Biochemist: The target is a winged helix-turn-helix transcriptional regulator from Carnobacteriaceae, possibly just one domain of it: MKHSHKLSDAIHILLYIEVFCEDKRITSTDIAESINTNPALVRQIMSQLKKANLIETKQGSAKPRLLKSSKDITLFDIFQAIHEESLLEIDKNTNKECPLGNTIQTVLTSTYREIENSAFNKMKEIFLIDLKNAIDKLI

The starting nanobody, numbered sequentially along its chain, is: QVQLVESGGGLVQAGDSLRLSCAASGRNLHFLIMGWFRQAPGKERERVASIKTVSGSTDYADSVKGRFTISRDNAKRTLYLQMNTLKPEDTAVYYCAAARGKNNWYWGQGTQVTVSS

Modelled complex:
Amino acid sequence: MKHSHKLSDAIHILLYIEVFCEDKRITSTDIAESINTNPALVRQIMSQLKKANLIETKQGSAKPRLLKSSKDITLFDIFQAIHEESLLEIDKNTNKECPLGNTIQTVLTSTYREIENSAFNKMKEIFLIDLKNAIDKLI
Amino acid sequence: QVQLVESGGGLVQAGDSLRLSCAASGRNLHFLIMGWFRQAPGKERERVASIKTVSGSTDYADSVKGRFTISRDNAKRTLYLQMNTLKPEDTAVYYCAAARGKNNWYWGQGTQVTVSS
Repeated sequence: MKHSHKLSDAIHILLYIEVFCEDKRITSTDIAESINTNPALVRQIMSQLKKANLIETKQGSAKPRLLKSSKDITLFDIFQAIHEESLLEIDKNTNKECPLGNTIQTVLTSTYREIENSAFNKMKEIFLIDLKNAIDKLI
Repeated sequence: QVQLVESGGGLVQAGDSLRLSCAASGRNLHFLIMGWFRQAPGKERERVASIKTVSGSTDYADSVKGRFTISRDNAKRTLYLQMNTLKPEDTAVYYCAAARGKNNWYWGQGTQVTVSS
């Protein structure tokens, strides 16, 4: 079962930081409450976003901010920052003594690559500001 | 846990101005929309003005457009309503309101505004 909410959580963190950047304090507890997750996971993702130069943080302060304009951050930039390596994973444990089990991994490797490339190209077209504006319309 | 406290109400004459303030306190004050509502005796509560945090866009009831201005001071965590050219029909209890989400509003206790002719 694919479990990853990590991309969704990373997007949520970035939007929270941008929307509330003028407030006195933004803590990982605040963000975790909004996502409905634990603060340790939020801090883990924030560390990855910081290493990717998408946010800055200062020790002893709860004042994270974006390092790039939301007009310049793509969904693909965020995907890369959290170190998601693939969107689709092949079951590597198929029975190689069966004709179908022997060949399906090879066939699916090519097919999955084509699907992933299309998804990555689409992610490069979607910017954080687009998501911010969509949220504003729904409120 | 979240408290909204209105101030600045009172008795004034038609044509006067008043500025209402709403101080927010609590652990997490990250609201996506804030606004002012009012309720006159015997009438339903109505929205007067609102402001969205994301875009800063404002929205006003037709009866107050051009006379009332909503604003927010993020540093002081305070919401304002500047009410100019007040009329007797503006007489009401004014409520500060704030929401973190679409259907989850917090309300103040209200402040009385009375406009005499």

Structural biologist: All structures here are computer models, and the effects on binding are predicted from them rather than measured.

Biochemist: What does the nanobody mutation G56->D, in CDR2, do?

Structural biologist: It is predicted to be beneficial and becomes the running best. Neither glycine nor aspartate holds a steady contact with the target. Nearby, the nanobody's V54 gains packing against the target's I139, so the benefit may be indirect.

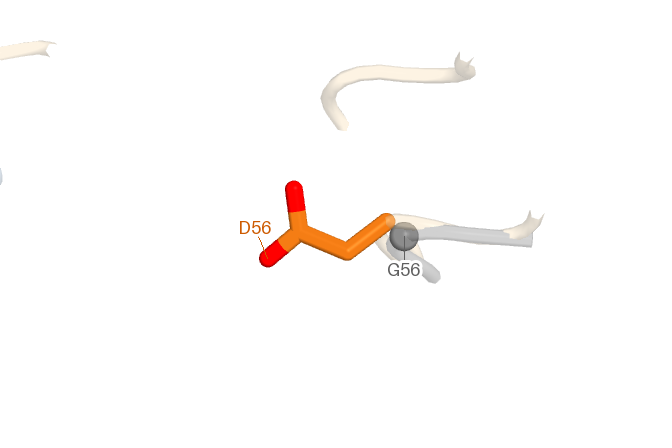
G56->D, with no target residue near enough to draw; close-ups show old side chains in gray, new ones in orange and target residues in blue. The close-ups each come from a single predicted structure, whose polar contacts are dashed; some don't hold up in repeat predictions, and the text doesn't count them.

Biochemist: How about H30->I in CDR1 with V54->I in CDR2?

Structural biologist: The pair scores far below the running best. Histidine hydrogen-bonds to the target's Y16 and R25 backbone, nestling against Y16, F20, D23, I26 and D30. Valine lies against the target's V19, K132, D136 and I139. The mutant cannot be placed reliably, and this round cannot separate the two mutations.

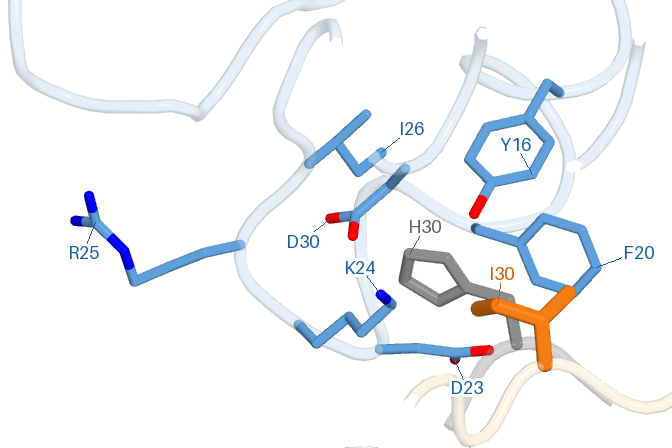
H30->I amid the target's Y16, F20, D23, R25, I26 and D30.

Biochemist: And F31->Q with L32->Y, both in CDR1?

Structural biologist: Together they are predicted to be strongly deleterious. Phenylalanine only grazes the target's F20, while leucine rests against its I139. Added polarity or tyrosine's bulk may suit these hydrophobic partners poorly, but there is no dependable model of the new complex to check.

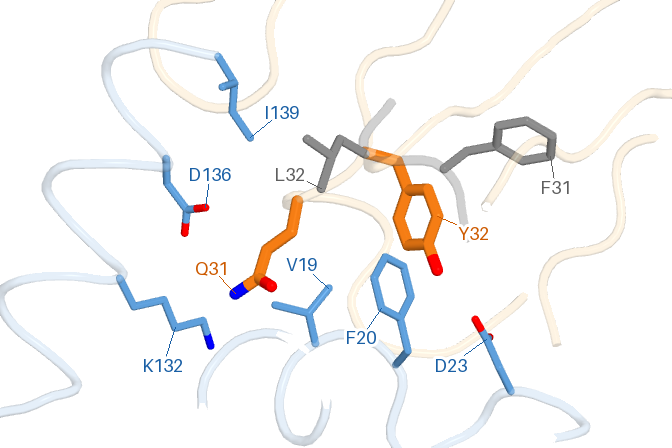
F31->Q and L32->Y near the target's V19, F20 and I139.

Biochemist: What comes of L29->V, in the same loop?

Structural biologist: It is predicted to be neutral, and leucine stays. Leucine has no lasting target contact and valine merely brushes the target's D23, so the interface probably has little riding on this swap.

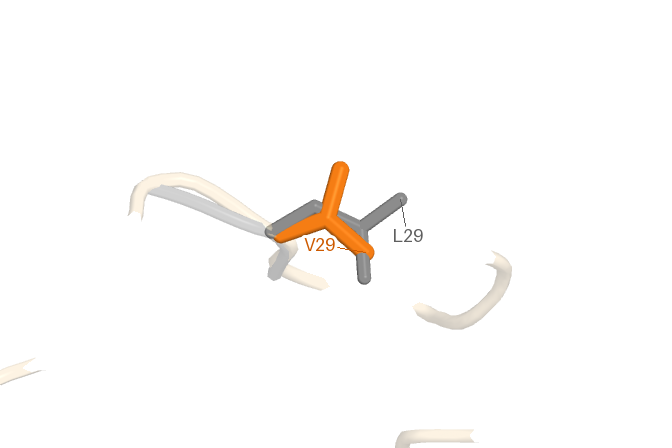
L29->V, with no target residue close enough to show.

Biochemist: How does T53->I fare in CDR2?

Structural biologist: It scores below the running best. Threonine sits against the target's V19 and F20, whereas isoleucine loses F20 and scarcely reaches V19. Even beside hydrophobic partners, a larger, greasier side chain apparently fits less well.

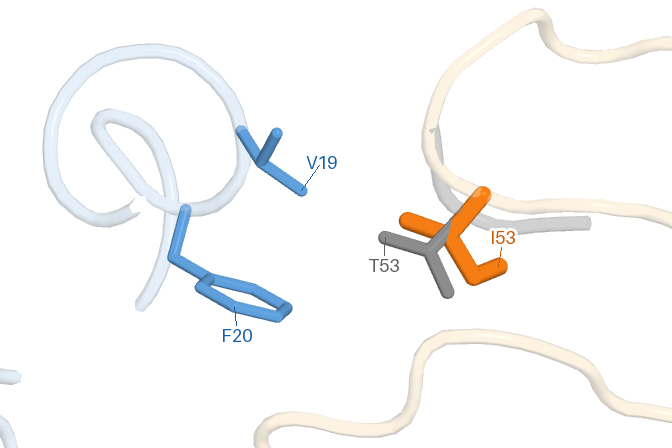
T53->I beside the target's V19 and F20.

Biochemist: What about V54->I alone?

Structural biologist: That scores above the running best and is carried forward. Isoleucine keeps valine's contacts with the target's V19, K132 and D136, and trades I139 for I135. Its extra carbon plausibly fills the space between these helical residues better. This also points to H30->I as the likely problem in their earlier pairing.

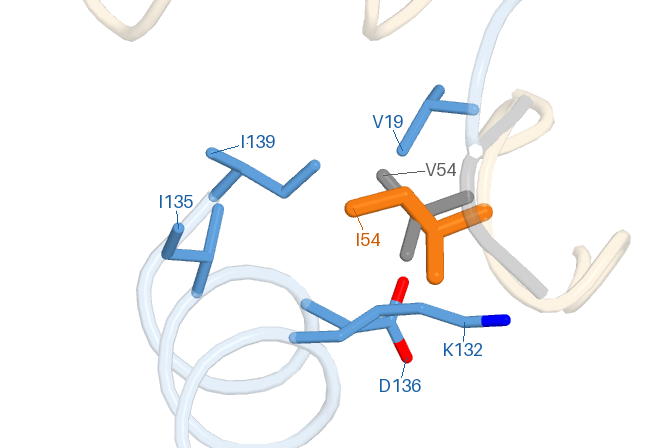
V54->I among the target's V19, K132, I135, D136 and I139.

Biochemist: And L32->I, back in CDR1?

Structural biologist: The mutation is predicted to be deleterious. In the running best, leucine packs against the target's F20 and I139; isoleucine only skims them. The two are the same size, so leucine's branching farther from the backbone probably gives it the needed reach.

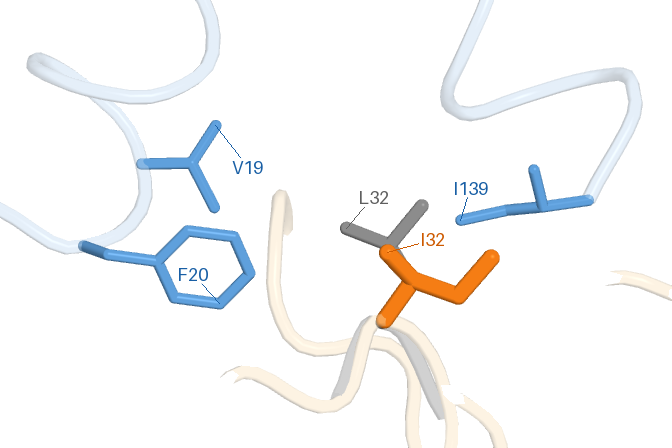
L32->I near the target's V19, F20 and I139.

Biochemist: What happens with N28->I, also in CDR1?

Structural biologist: It scores below the running best. Asparagine hydrogen-bonds to the target's Y16 and lies against its D30, while isoleucine, whose side chain cannot hydrogen-bond, leans on the target's R25 instead. The target's I139 also loses the nanobody's L32 and gains its I54. Losing the polar contact may explain the drop.

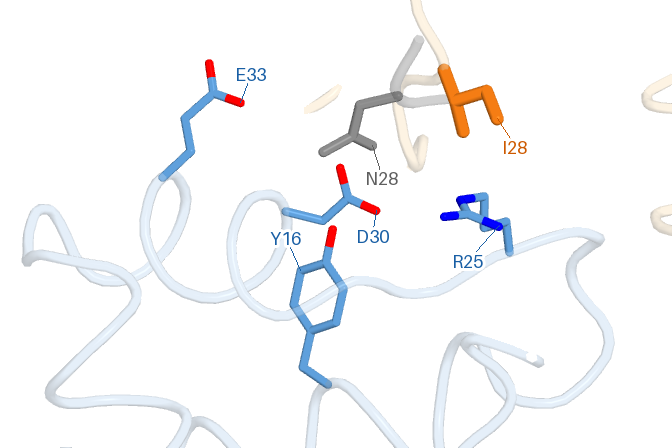
N28->I with the target's Y16, R25, D30 and E33.

Biochemist: Suppose H30->I is combined with K102->R in CDR3?

Structural biologist: The combination falls far below the running best, and no trustworthy binding arrangement emerges. Lysine makes only glancing contact with the target's L138, whereas histidine supplies hydrogen bonds and extensive packing around Y16. That makes H30->I the likelier cause, though it isn't isolated.

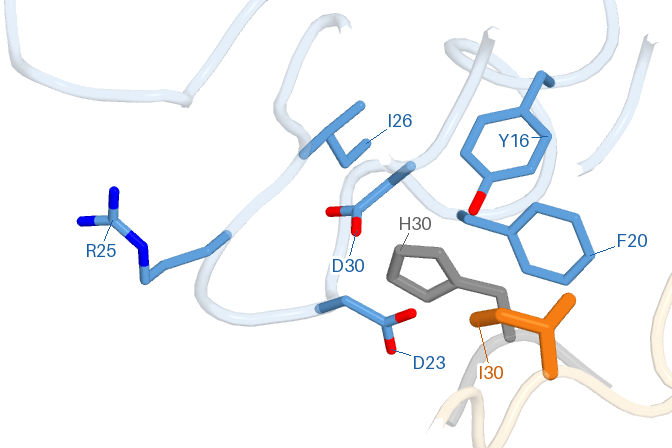
H30->I surrounded by the target's Y16, F20, D23, R25, I26 and D30.

Biochemist: How do N28->R in CDR1 and K52->R in CDR2 do together?

Structural biologist: They are predicted to be strongly deleterious. The nanobody's R28 gives up asparagine's hydrogen bond to the target's Y16 for a salt bridge with E33. Lysine at 52 hydrogen-bonds to the backbone of the target's D136 and I139 and packs against I139; arginine keeps the D136 bond and adds a salt bridge there, but loses I139. The nanobody's framework R77 also pairs with the target's D23. The new charge pairs seemingly cannot repay what is lost, though neither mutation can be singled out.

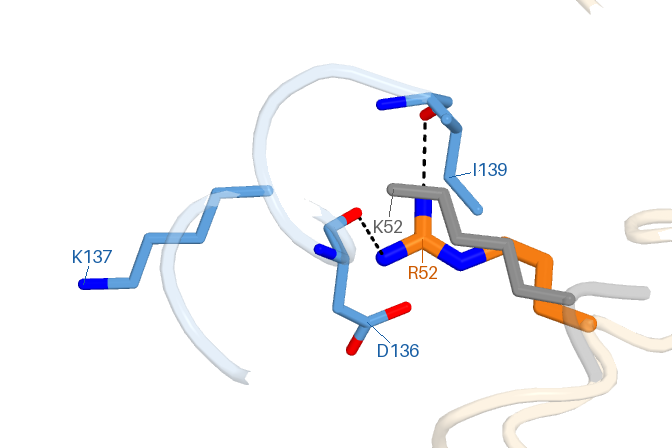
K52->R beside the target's D136, K137 and I139.

Biochemist: What is the prediction for I54->K?

Structural biologist: It scores far below the running best. Lysine abandons isoleucine's contacts with the target's K132, I135 and D136. It instead lies along V19 and F20, hydrogen-bonds to the V19 backbone and forms a salt bridge with D23. The nanobody's S55 also loses its hydrogen bond to the target's D136. A long, charged side chain seems to loosen CDR2's hold on that helix.

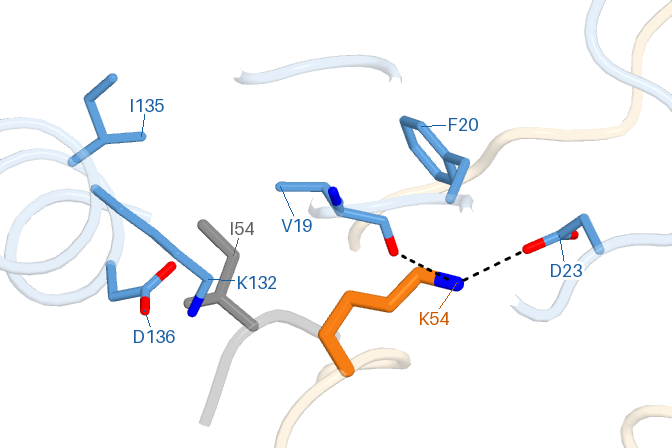
I54->K with the target's V19, F20, D23, K132, I135 and D136.

Biochemist: And I54->L?

Structural biologist: That is predicted to be strongly deleterious too. The complex cannot be modelled with confidence, so contacts offer no explanation. Leucine is similarly hydrophobic but lacks the branch next to the backbone that valine and isoleucine share, which suggests shape matters.

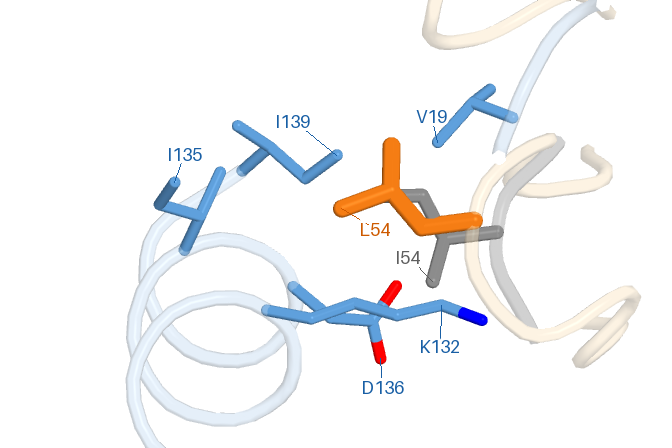
I54->L near the target's V19, K132, I135, D136 and I139.

Biochemist: What does I54->N give?

Structural biologist: A design that scores far below the running best. Asparagine still meets the target's V19, K132 and D136 and adds a hydrogen bond to the K132 backbone, but loses I135. Valine also misses I135 at much less cost, so polarity and the absent branch are likelier reasons.

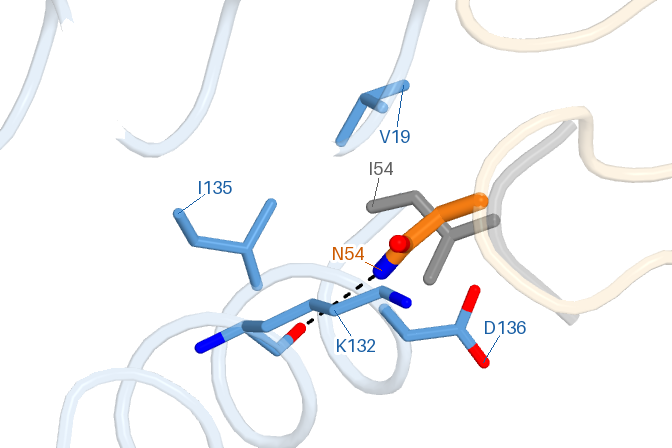
I54->N among the target's V19, K132, I135 and D136.

Biochemist: How about K102->R with N103->G, both in CDR3?

Structural biologist: This pair is predicted to be beneficial, and both join the running best. Where lysine just grazes the target's L138, arginine lies against L138 and I139. Position 103 has no stable target contact before or after. Arginine's broad, flat end may cover those hydrophobic residues better, and glycine may let the loop adjust, but the credit cannot be divided.

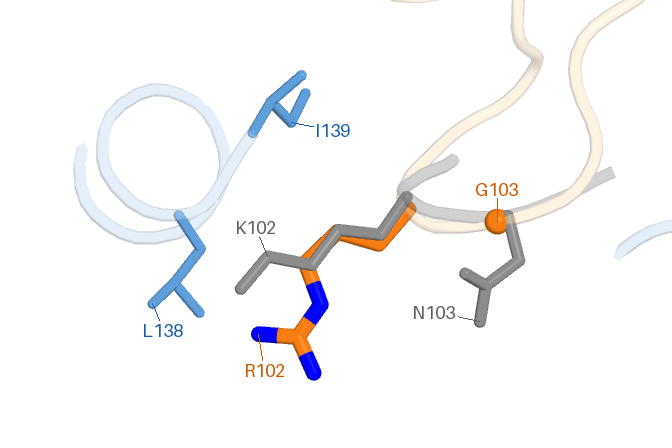
K102->R and N103->G near the target's L138 and I139.

Biochemist: What about R27->K with L29->K, in CDR1?

Structural biologist: They score below the running best. Arginine forms salt bridges with the target's D30 and E33, and leucine lightly touches its D23. Neither lysine keeps a steady contact, although the nanobody's H30 gains a hydrogen bond to the target's D23. Arginine's forked tip probably spans the acidic pair better, but L29->K may contribute to the drop.

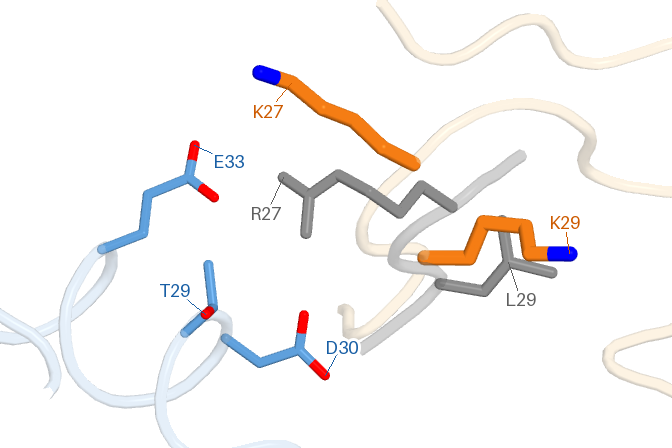
R27->K and L29->K near the target's T29, D30 and E33.

Biochemist: And H30->D in CDR1 with K52->Y in CDR2?

Structural biologist: The prediction is strongly deleterious, with no reliable placement on the target. Histidine's network around the target's Y16 and lysine's bonds to the D136 and I139 backbone are both at stake. Aspartate might be repelled by the target's D23 and D30, and tyrosine lacks lysine's flexible, charged tip, but either could be responsible.

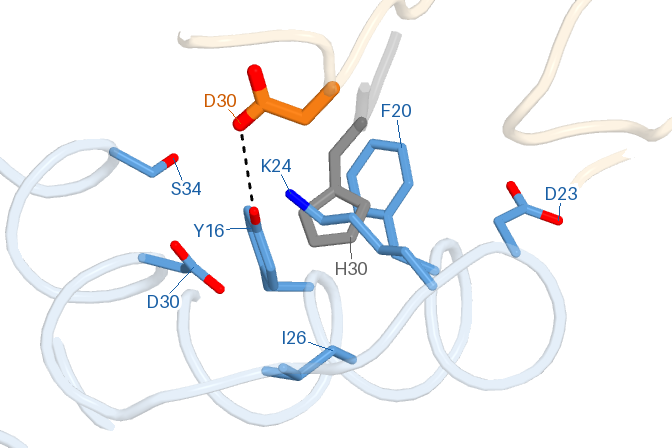
H30->D amid the target's Y16, F20, D23, I26 and D30.

Biochemist: Which design comes out best overall?

Structural biologist: The one carrying G56->D, V54->I, K102->R and N103->G. It scores far above the start, and its predicted interface is moderately confident: QVQLVESGGGLVQAGDSLRLSCAASGRNLHFLIMGWFRQAPGKERERVASIKTISDSTDYADSVKGRFTISRDNAKRTLYLQMNTLKPEDTAVYYCAAARGRGNWYWGQGTQVTVSS

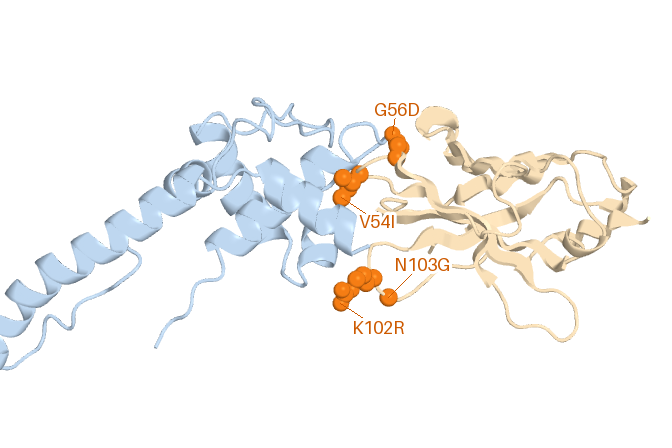
The final complex, with the target in pale blue, the nanobody in pale orange and side chains that differ from the start as orange spheres.

Biochemist: So what does this target want from a binder?

Structural biologist: In CDR1, the predictions favor arginine at 27 for the target's acidic D30 and E33, asparagine at 28 and histidine at 30 for hydrogen bonds to Y16, and leucine at 32 against F20 and I139. The support for 27 and 30 comes from paired mutations.

In CDR2, they favor isoleucine at 54, between the target's V19 and I135, with a small threonine at 53 against F20. Lysine at 52 and serine at 55 supply hydrogen bonds around the target's D136, and aspartate at 56 seems to help indirectly. In CDR3, they favor arginine at 102 over the target's L138 and I139, together with glycine at 103.

They argue against replacing the nanobody's H30, putting polar or differently branched residues at 54, or trading established packing and hydrogen bonds for new salt bridges. Even swapping leucine and isoleucine, at 32 or 54, is predicted to weaken binding.